Engineer: The surface this nanobody covers, on a PadR family transcriptional regulator from Thermoprotei, takes in a loop between helices, parts of the nearby helices and neighbouring strands.

The target sequence is: MSRAYRRLVRKLTVEVLWLYVAKVIADSGPMRAYDIRKAIEARFGFRPRAMTVYTVVYRMVREGLLQPVRVGDSTVYSLTELGRRELEAALEYLKRVVLGLSSGSGGPSP

The starting binder is: QVQLVETGGGLVQPGGSLRLSCTASGFSSSFKYGTWYRQAPGKQRELVAVISLSSGGTNYTDSVRGRFTISRDNTKNMVYLQMNSLKPEDTAVYYCNVSSSGSWGQGTQVTVSS

How should I read the mutants?

Analyst: Every structure and binding effect here is computed, and nothing is measured. Each mutant is compared with the parent, the best design so far. Numbering runs sequentially along each chain, not by an antibody scheme.

Engineer: What do S99N and G102T do in the binder's CDR3?

Analyst: S99 grazes target S28 and P30, and G102 grazes target D27 and S28. The mutant is predicted to bind better and becomes the parent. N99 hydrogen-bonds to the backbone of target S28 and P30, while T102 only brushes target D27. The longer amide may reach the loop more easily, though this pair cannot separate the two effects.

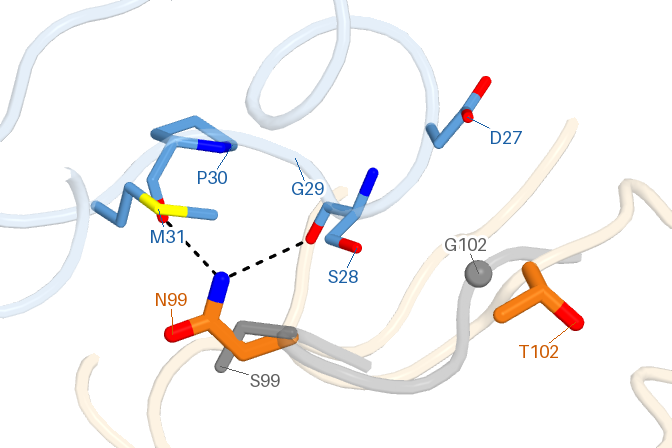
S99N and G102T beside target D27 to M31, with old side chains gray, new ones orange and target residues blue. Here and below, any dashes link polar atoms that lie close in one sampled model; the discussion ignores those that don't recur across predictions.

Engineer: And S28T in CDR1?

Analyst: The binder's own S28 has no persistent target contact. Predicted affinity is about level, so the parent stays. Threonine finds no steady partner either.

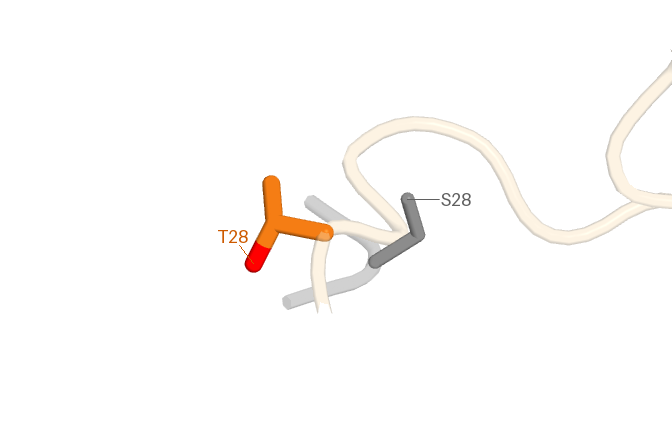
Binder S28T, with no target residue close enough to draw.

Engineer: What about Y33W, also in CDR1?

Analyst: Y33 rests against target V71 and V76. Predicted affinity falls sharply, and tyrosine is kept. The mutant cannot be placed reliably, so a poor fit of the larger ring is only a guess.

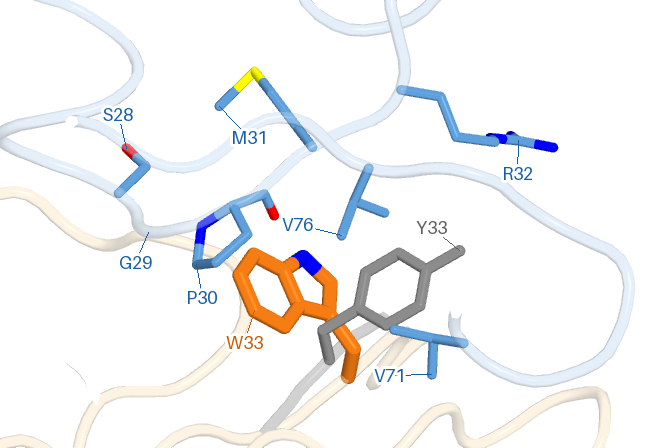
Y33W laid onto the parent's pose, near target P30, R32, V71 and V76.

Engineer: How does N59Y fare in CDR2?

Analyst: N59 lies against target V69 and hydrogen-bonds to the backbone of target R70. The replacement is expected to enhance affinity and is carried forward. Y59 loses the hydrogen bond but still meets V69, suggesting that a ring covering this nonpolar side chain is worth more.

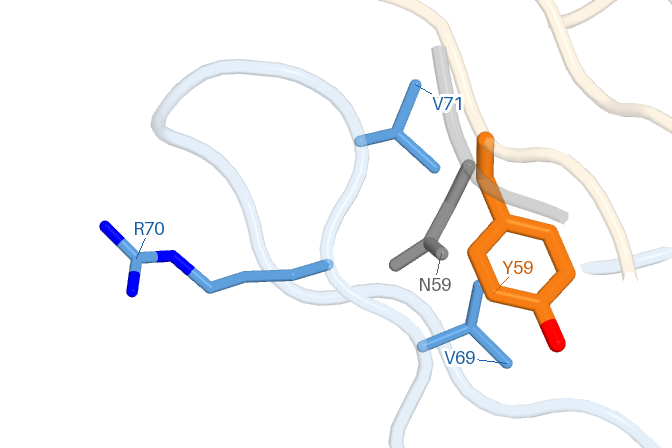
N59Y beside target V69, R70 and V71.

Engineer: Suppose Y33E comes with Y59N?

Analyst: Y33 sits on target V71 and V76, and Y59 on target V69. This mutant is predicted to bind far worse and is dropped. Its placement is uncertain. Reverting position 59 undoes a gain, and glutamate probably suits the valines poorly.

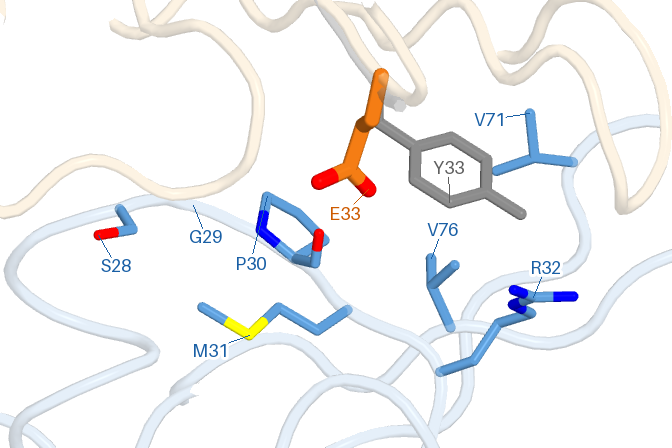
Y33E laid onto the parent's pose, near target P30, R32, V71 and V76.

Engineer: What happens with S55G in CDR2?

Analyst: S55 makes no lasting contact with the target. The mutant underperforms badly in silico, so serine stays. No dependable pose emerges, and contacts don't explain the loss. Glycine might make the loop too flexible.

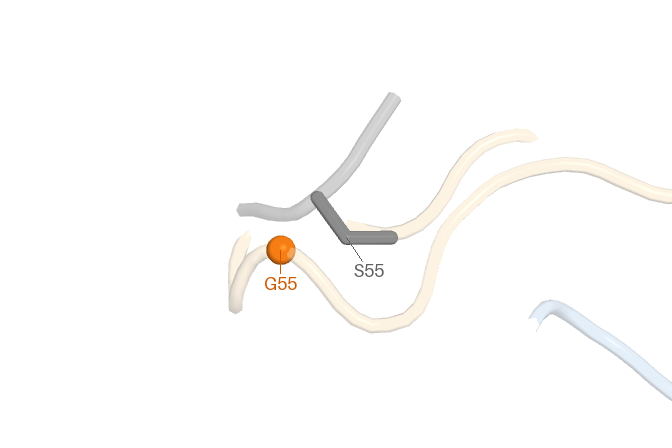
S55G, with no target residue close enough to draw.

Engineer: And N99S on its own?

Analyst: N99 bonds to the backbone of target S28 and P30. Predicted affinity falls, and asparagine is retained. Serine makes just a backbone-to-backbone hydrogen bond with target S28. Because T102 is unchanged, this points to a contribution from the asparagine side chain itself.

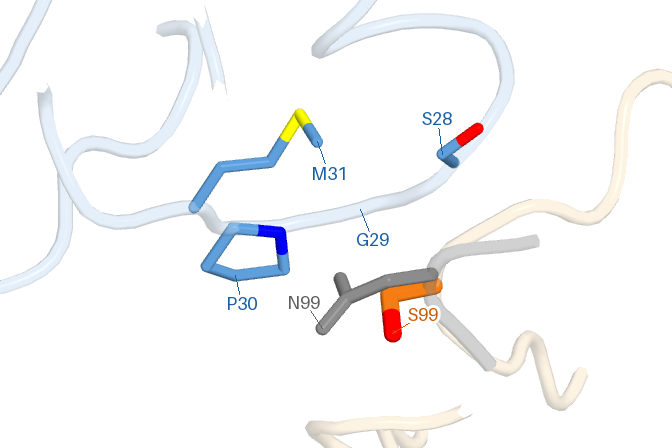
N99S beside target S28, G29, P30 and M31.

Engineer: What does Y33W do now that the parent carries Y59?

Analyst: Y33 still leans on target V71 and V76. Tryptophan is again predicted to bind far worse and is rejected. It touches both valines and target S74, but binder K32 stops packing against target D35, and binder N99 loses its bond to the target S28 backbone. The bulkier ring seems to fit at the expense of other contacts.

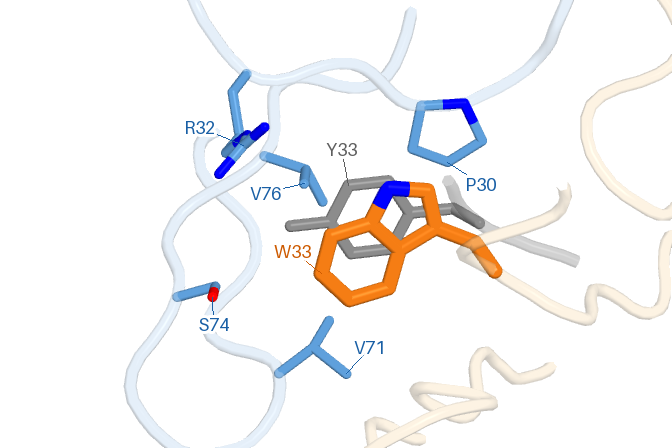
Y33W among target P30, R32, V71, S74 and V76.

Engineer: How about K32H with T35E in CDR1?

Analyst: Binder K32 lies against target D35, near the target's positive R32 and K38, and binder T35 rests on target P30. The pair is expected to reduce affinity greatly, so neither is kept. There is no trustworthy pose. Losing a positive charge beside aspartate or pressing a carboxylate against proline could each be responsible.

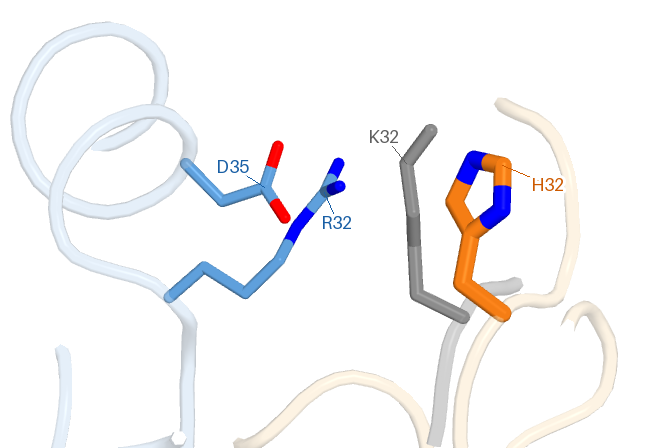
K32H laid onto the parent's pose, beside target R32 and D35.

Engineer: And F31D, in the same loop?

Analyst: F31 has no stable partner on the target. Predicted affinity rises, making this the parent. D31 has no stable partner either, and binder K32 loses its packing against target D35, so contacts don't account for the gain. A negative charge may complement target R32 and K38 from a distance.

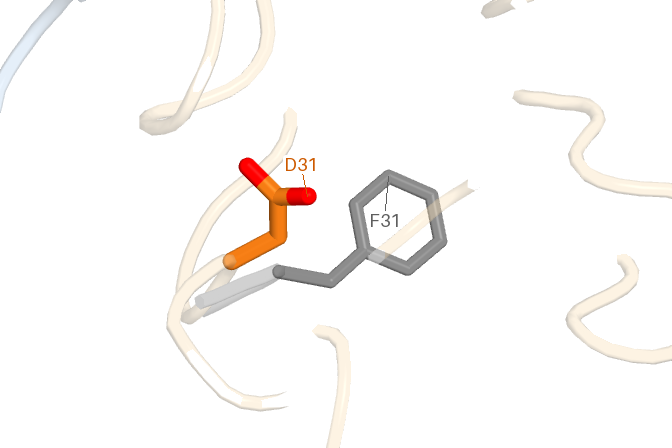
F31D, with no target residue close enough to draw.

Engineer: What of T58G together with Y59F?

Analyst: In CDR2, T58 skims target R70, V71 and G72, while Y59 covers target V69. Predicted binding is much the same, and the parent stands. G58 brushes V71 and F59 still covers V69, although binder K32 loses its salt bridge to target D35. The ring may be what counts.

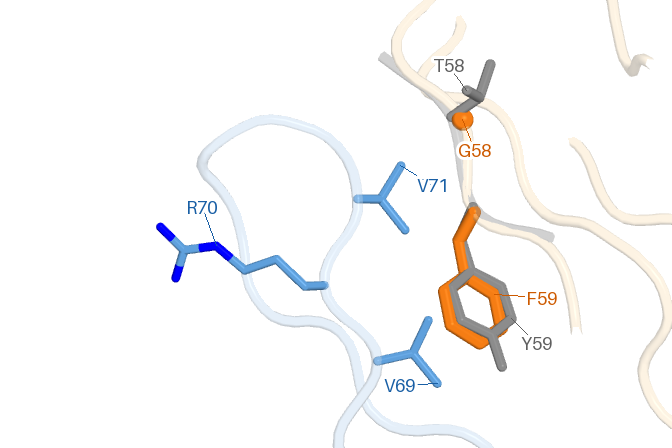
T58G and Y59F beside target V69, R70 and V71.

Engineer: What follows from N99A?

Analyst: N99 hydrogen-bonds to target S28 through its backbone, and to the backbone of target S28 and P30 through its side chain. Predicted affinity falls steeply, so N99 remains. Alanine scarcely reaches S28. Binder D31 gains a salt bridge to target R32, but binder K32 loses its bridge to target D35 and binder T102 leaves target R43. The amide probably helps seat the wider interface.

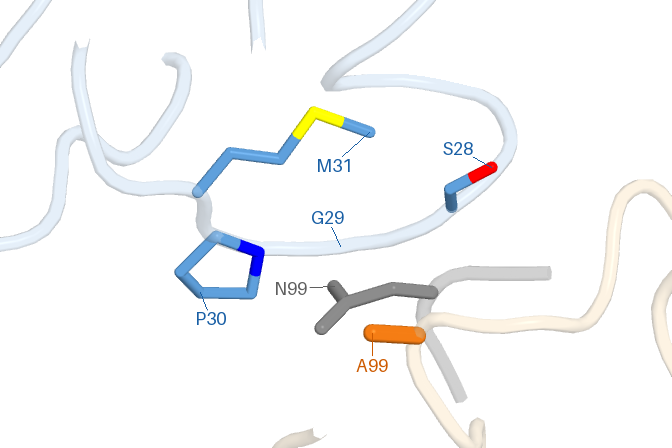
N99A beside target S28, G29, P30 and M31.

Engineer: And its CDR3 neighbour, with V98S?

Analyst: V98 only grazes target S28. The mutant is predicted to bind worse and is set aside. Serine keeps that faint touch, so target contacts offer no explanation.

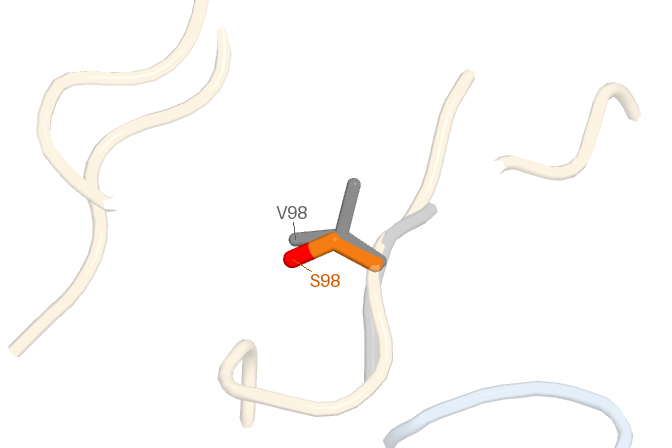
V98S, with no target residue close enough to draw.

Engineer: How does S103K compare?

Analyst: S103, in CDR3, lightly touches target D27. The mutant roughly matches the parent in silico and is not adopted. Lysine forms no steady contact, even with that aspartate, and the bridge from binder K32 to target D35 disappears.

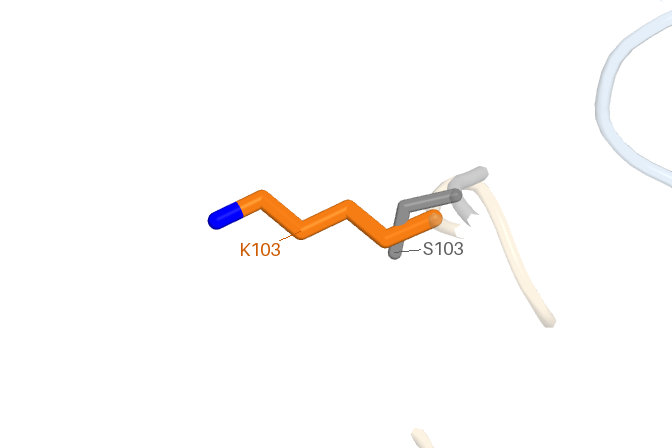
S103K, with no target residue close enough to draw.

Engineer: What about V98A?

Analyst: Again the valine has just a glancing contact with target S28. Alanine underperforms in silico, and V98 stays. The contact is unchanged. Since polar and nonpolar small residues both lose ground, valine's branched bulk may support the shape of CDR3.

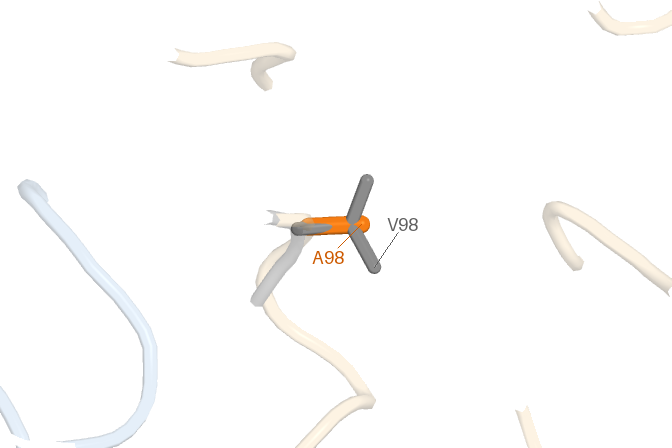
V98A, with no target residue close enough to draw.

Engineer: And Y33E paired with Y59F?

Analyst: In this parent, Y33 nestles against target R32, V71 and V76, and Y59 against target V69. The mutant is predicted to bind much worse and is discarded. Its pose is unresolved. F59 is tolerated alongside G58, which makes glutamate the likelier cause.

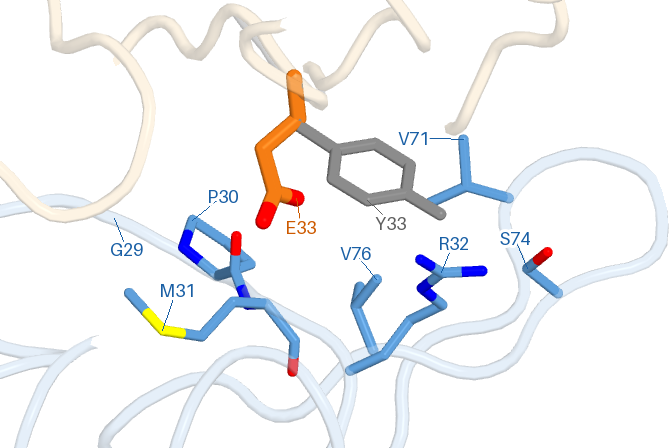
Y33E laid onto the parent's pose, near target R32, V71, S74 and V76.

Engineer: What do Y33D and G57P do together?

Analyst: Y33 has those same partners, and G57 in CDR2 skims target V71 and G72. Predicted affinity falls a long way, leaving the parent in place. No convincing pose results. Aspartate may forfeit the ring's packing and proline may distort CDR2, but their effects cannot be separated.

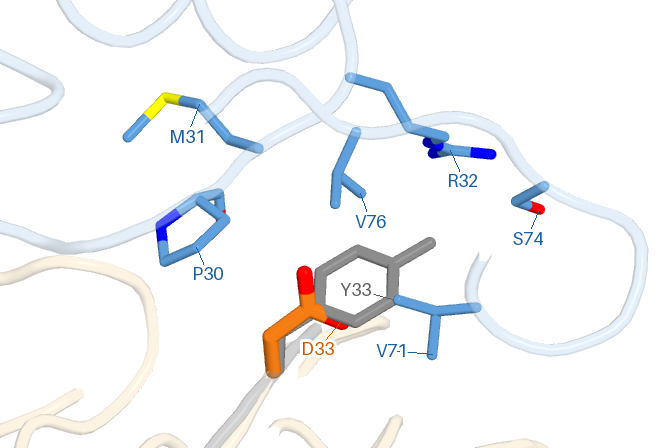
Y33D laid onto the parent's pose, near target R32, V71, S74 and V76.

Engineer: And Y59F alone?

Analyst: Y59 lies on target V69. Predicted affinity hardly moves, so tyrosine stays. F59 keeps that contact, while binder N97 gains a hydrogen bond to the target G29 backbone and binder K32 loses its bridge to target D35. The hydroxyl appears dispensable.

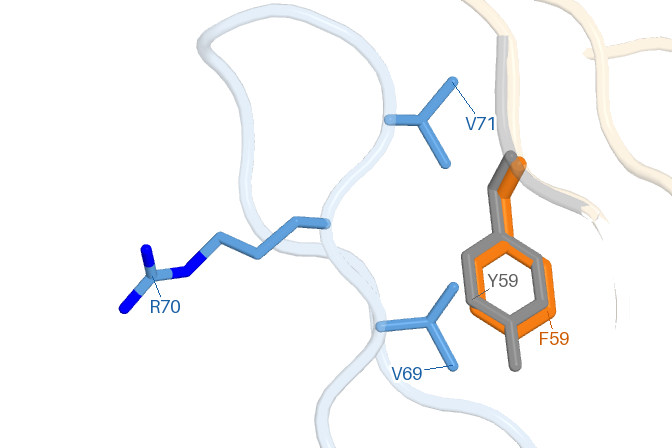
Y59F beside target V69, R70 and V71.

Engineer: Which design comes out best overall?

Analyst: The one carrying F31D, N59Y, S99N and G102T. It is predicted to bind far better than the start, with a confidently modelled interface.

Its sequence is: QVQLVETGGGLVQPGGSLRLSCTASGFSSSDKYGTWYRQAPGKQRELVAVISLSSGGTYYTDSVRGRFTISRDNTKNMVYLQMNSLKPEDTAVYYCNVNSSTSWGQGTQVTVSS

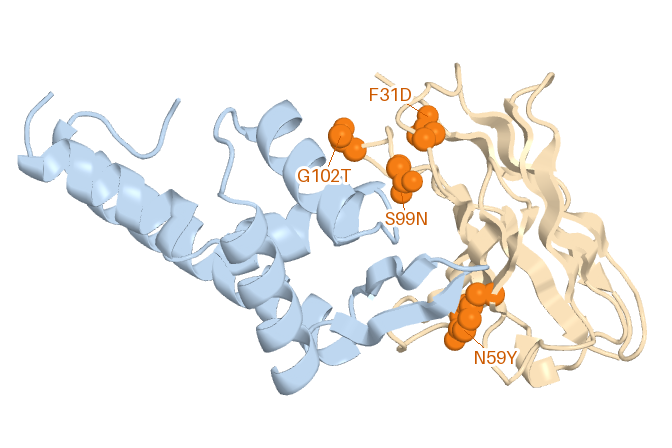
The whole final complex, with the target pale blue, the binder pale orange and side chains that differ from the start as orange spheres.

Engineer: So what does this target want from a binder?

Analyst: The predictions favor nonpolar cover for the target's strand valines. Binder Y33 lies on target V71 and V76 as well as R32, binder V50 meets target V71, and either tyrosine or phenylalanine at 59 covers target V69.

Along target A26 to P30, they favor hydrogen bonds to the backbone. Binder N99 has the clearest support, and N97 and W104 also bond there in the model, with binder T35 resting on the proline. Aspartate is preferred to phenylalanine at binder position 31, possibly for its charge. Binder T102 meets target R43, though its own contribution is not isolated. Binder K32 pairs with target D35, but some mutants lose that bridge at no evident cost.

The predictions argue against tryptophan at 33, and probably acids there, which appear only alongside other replacements. They also disfavor smaller side chains at 98 or 99, glycine at 55, and K32H combined with T35E.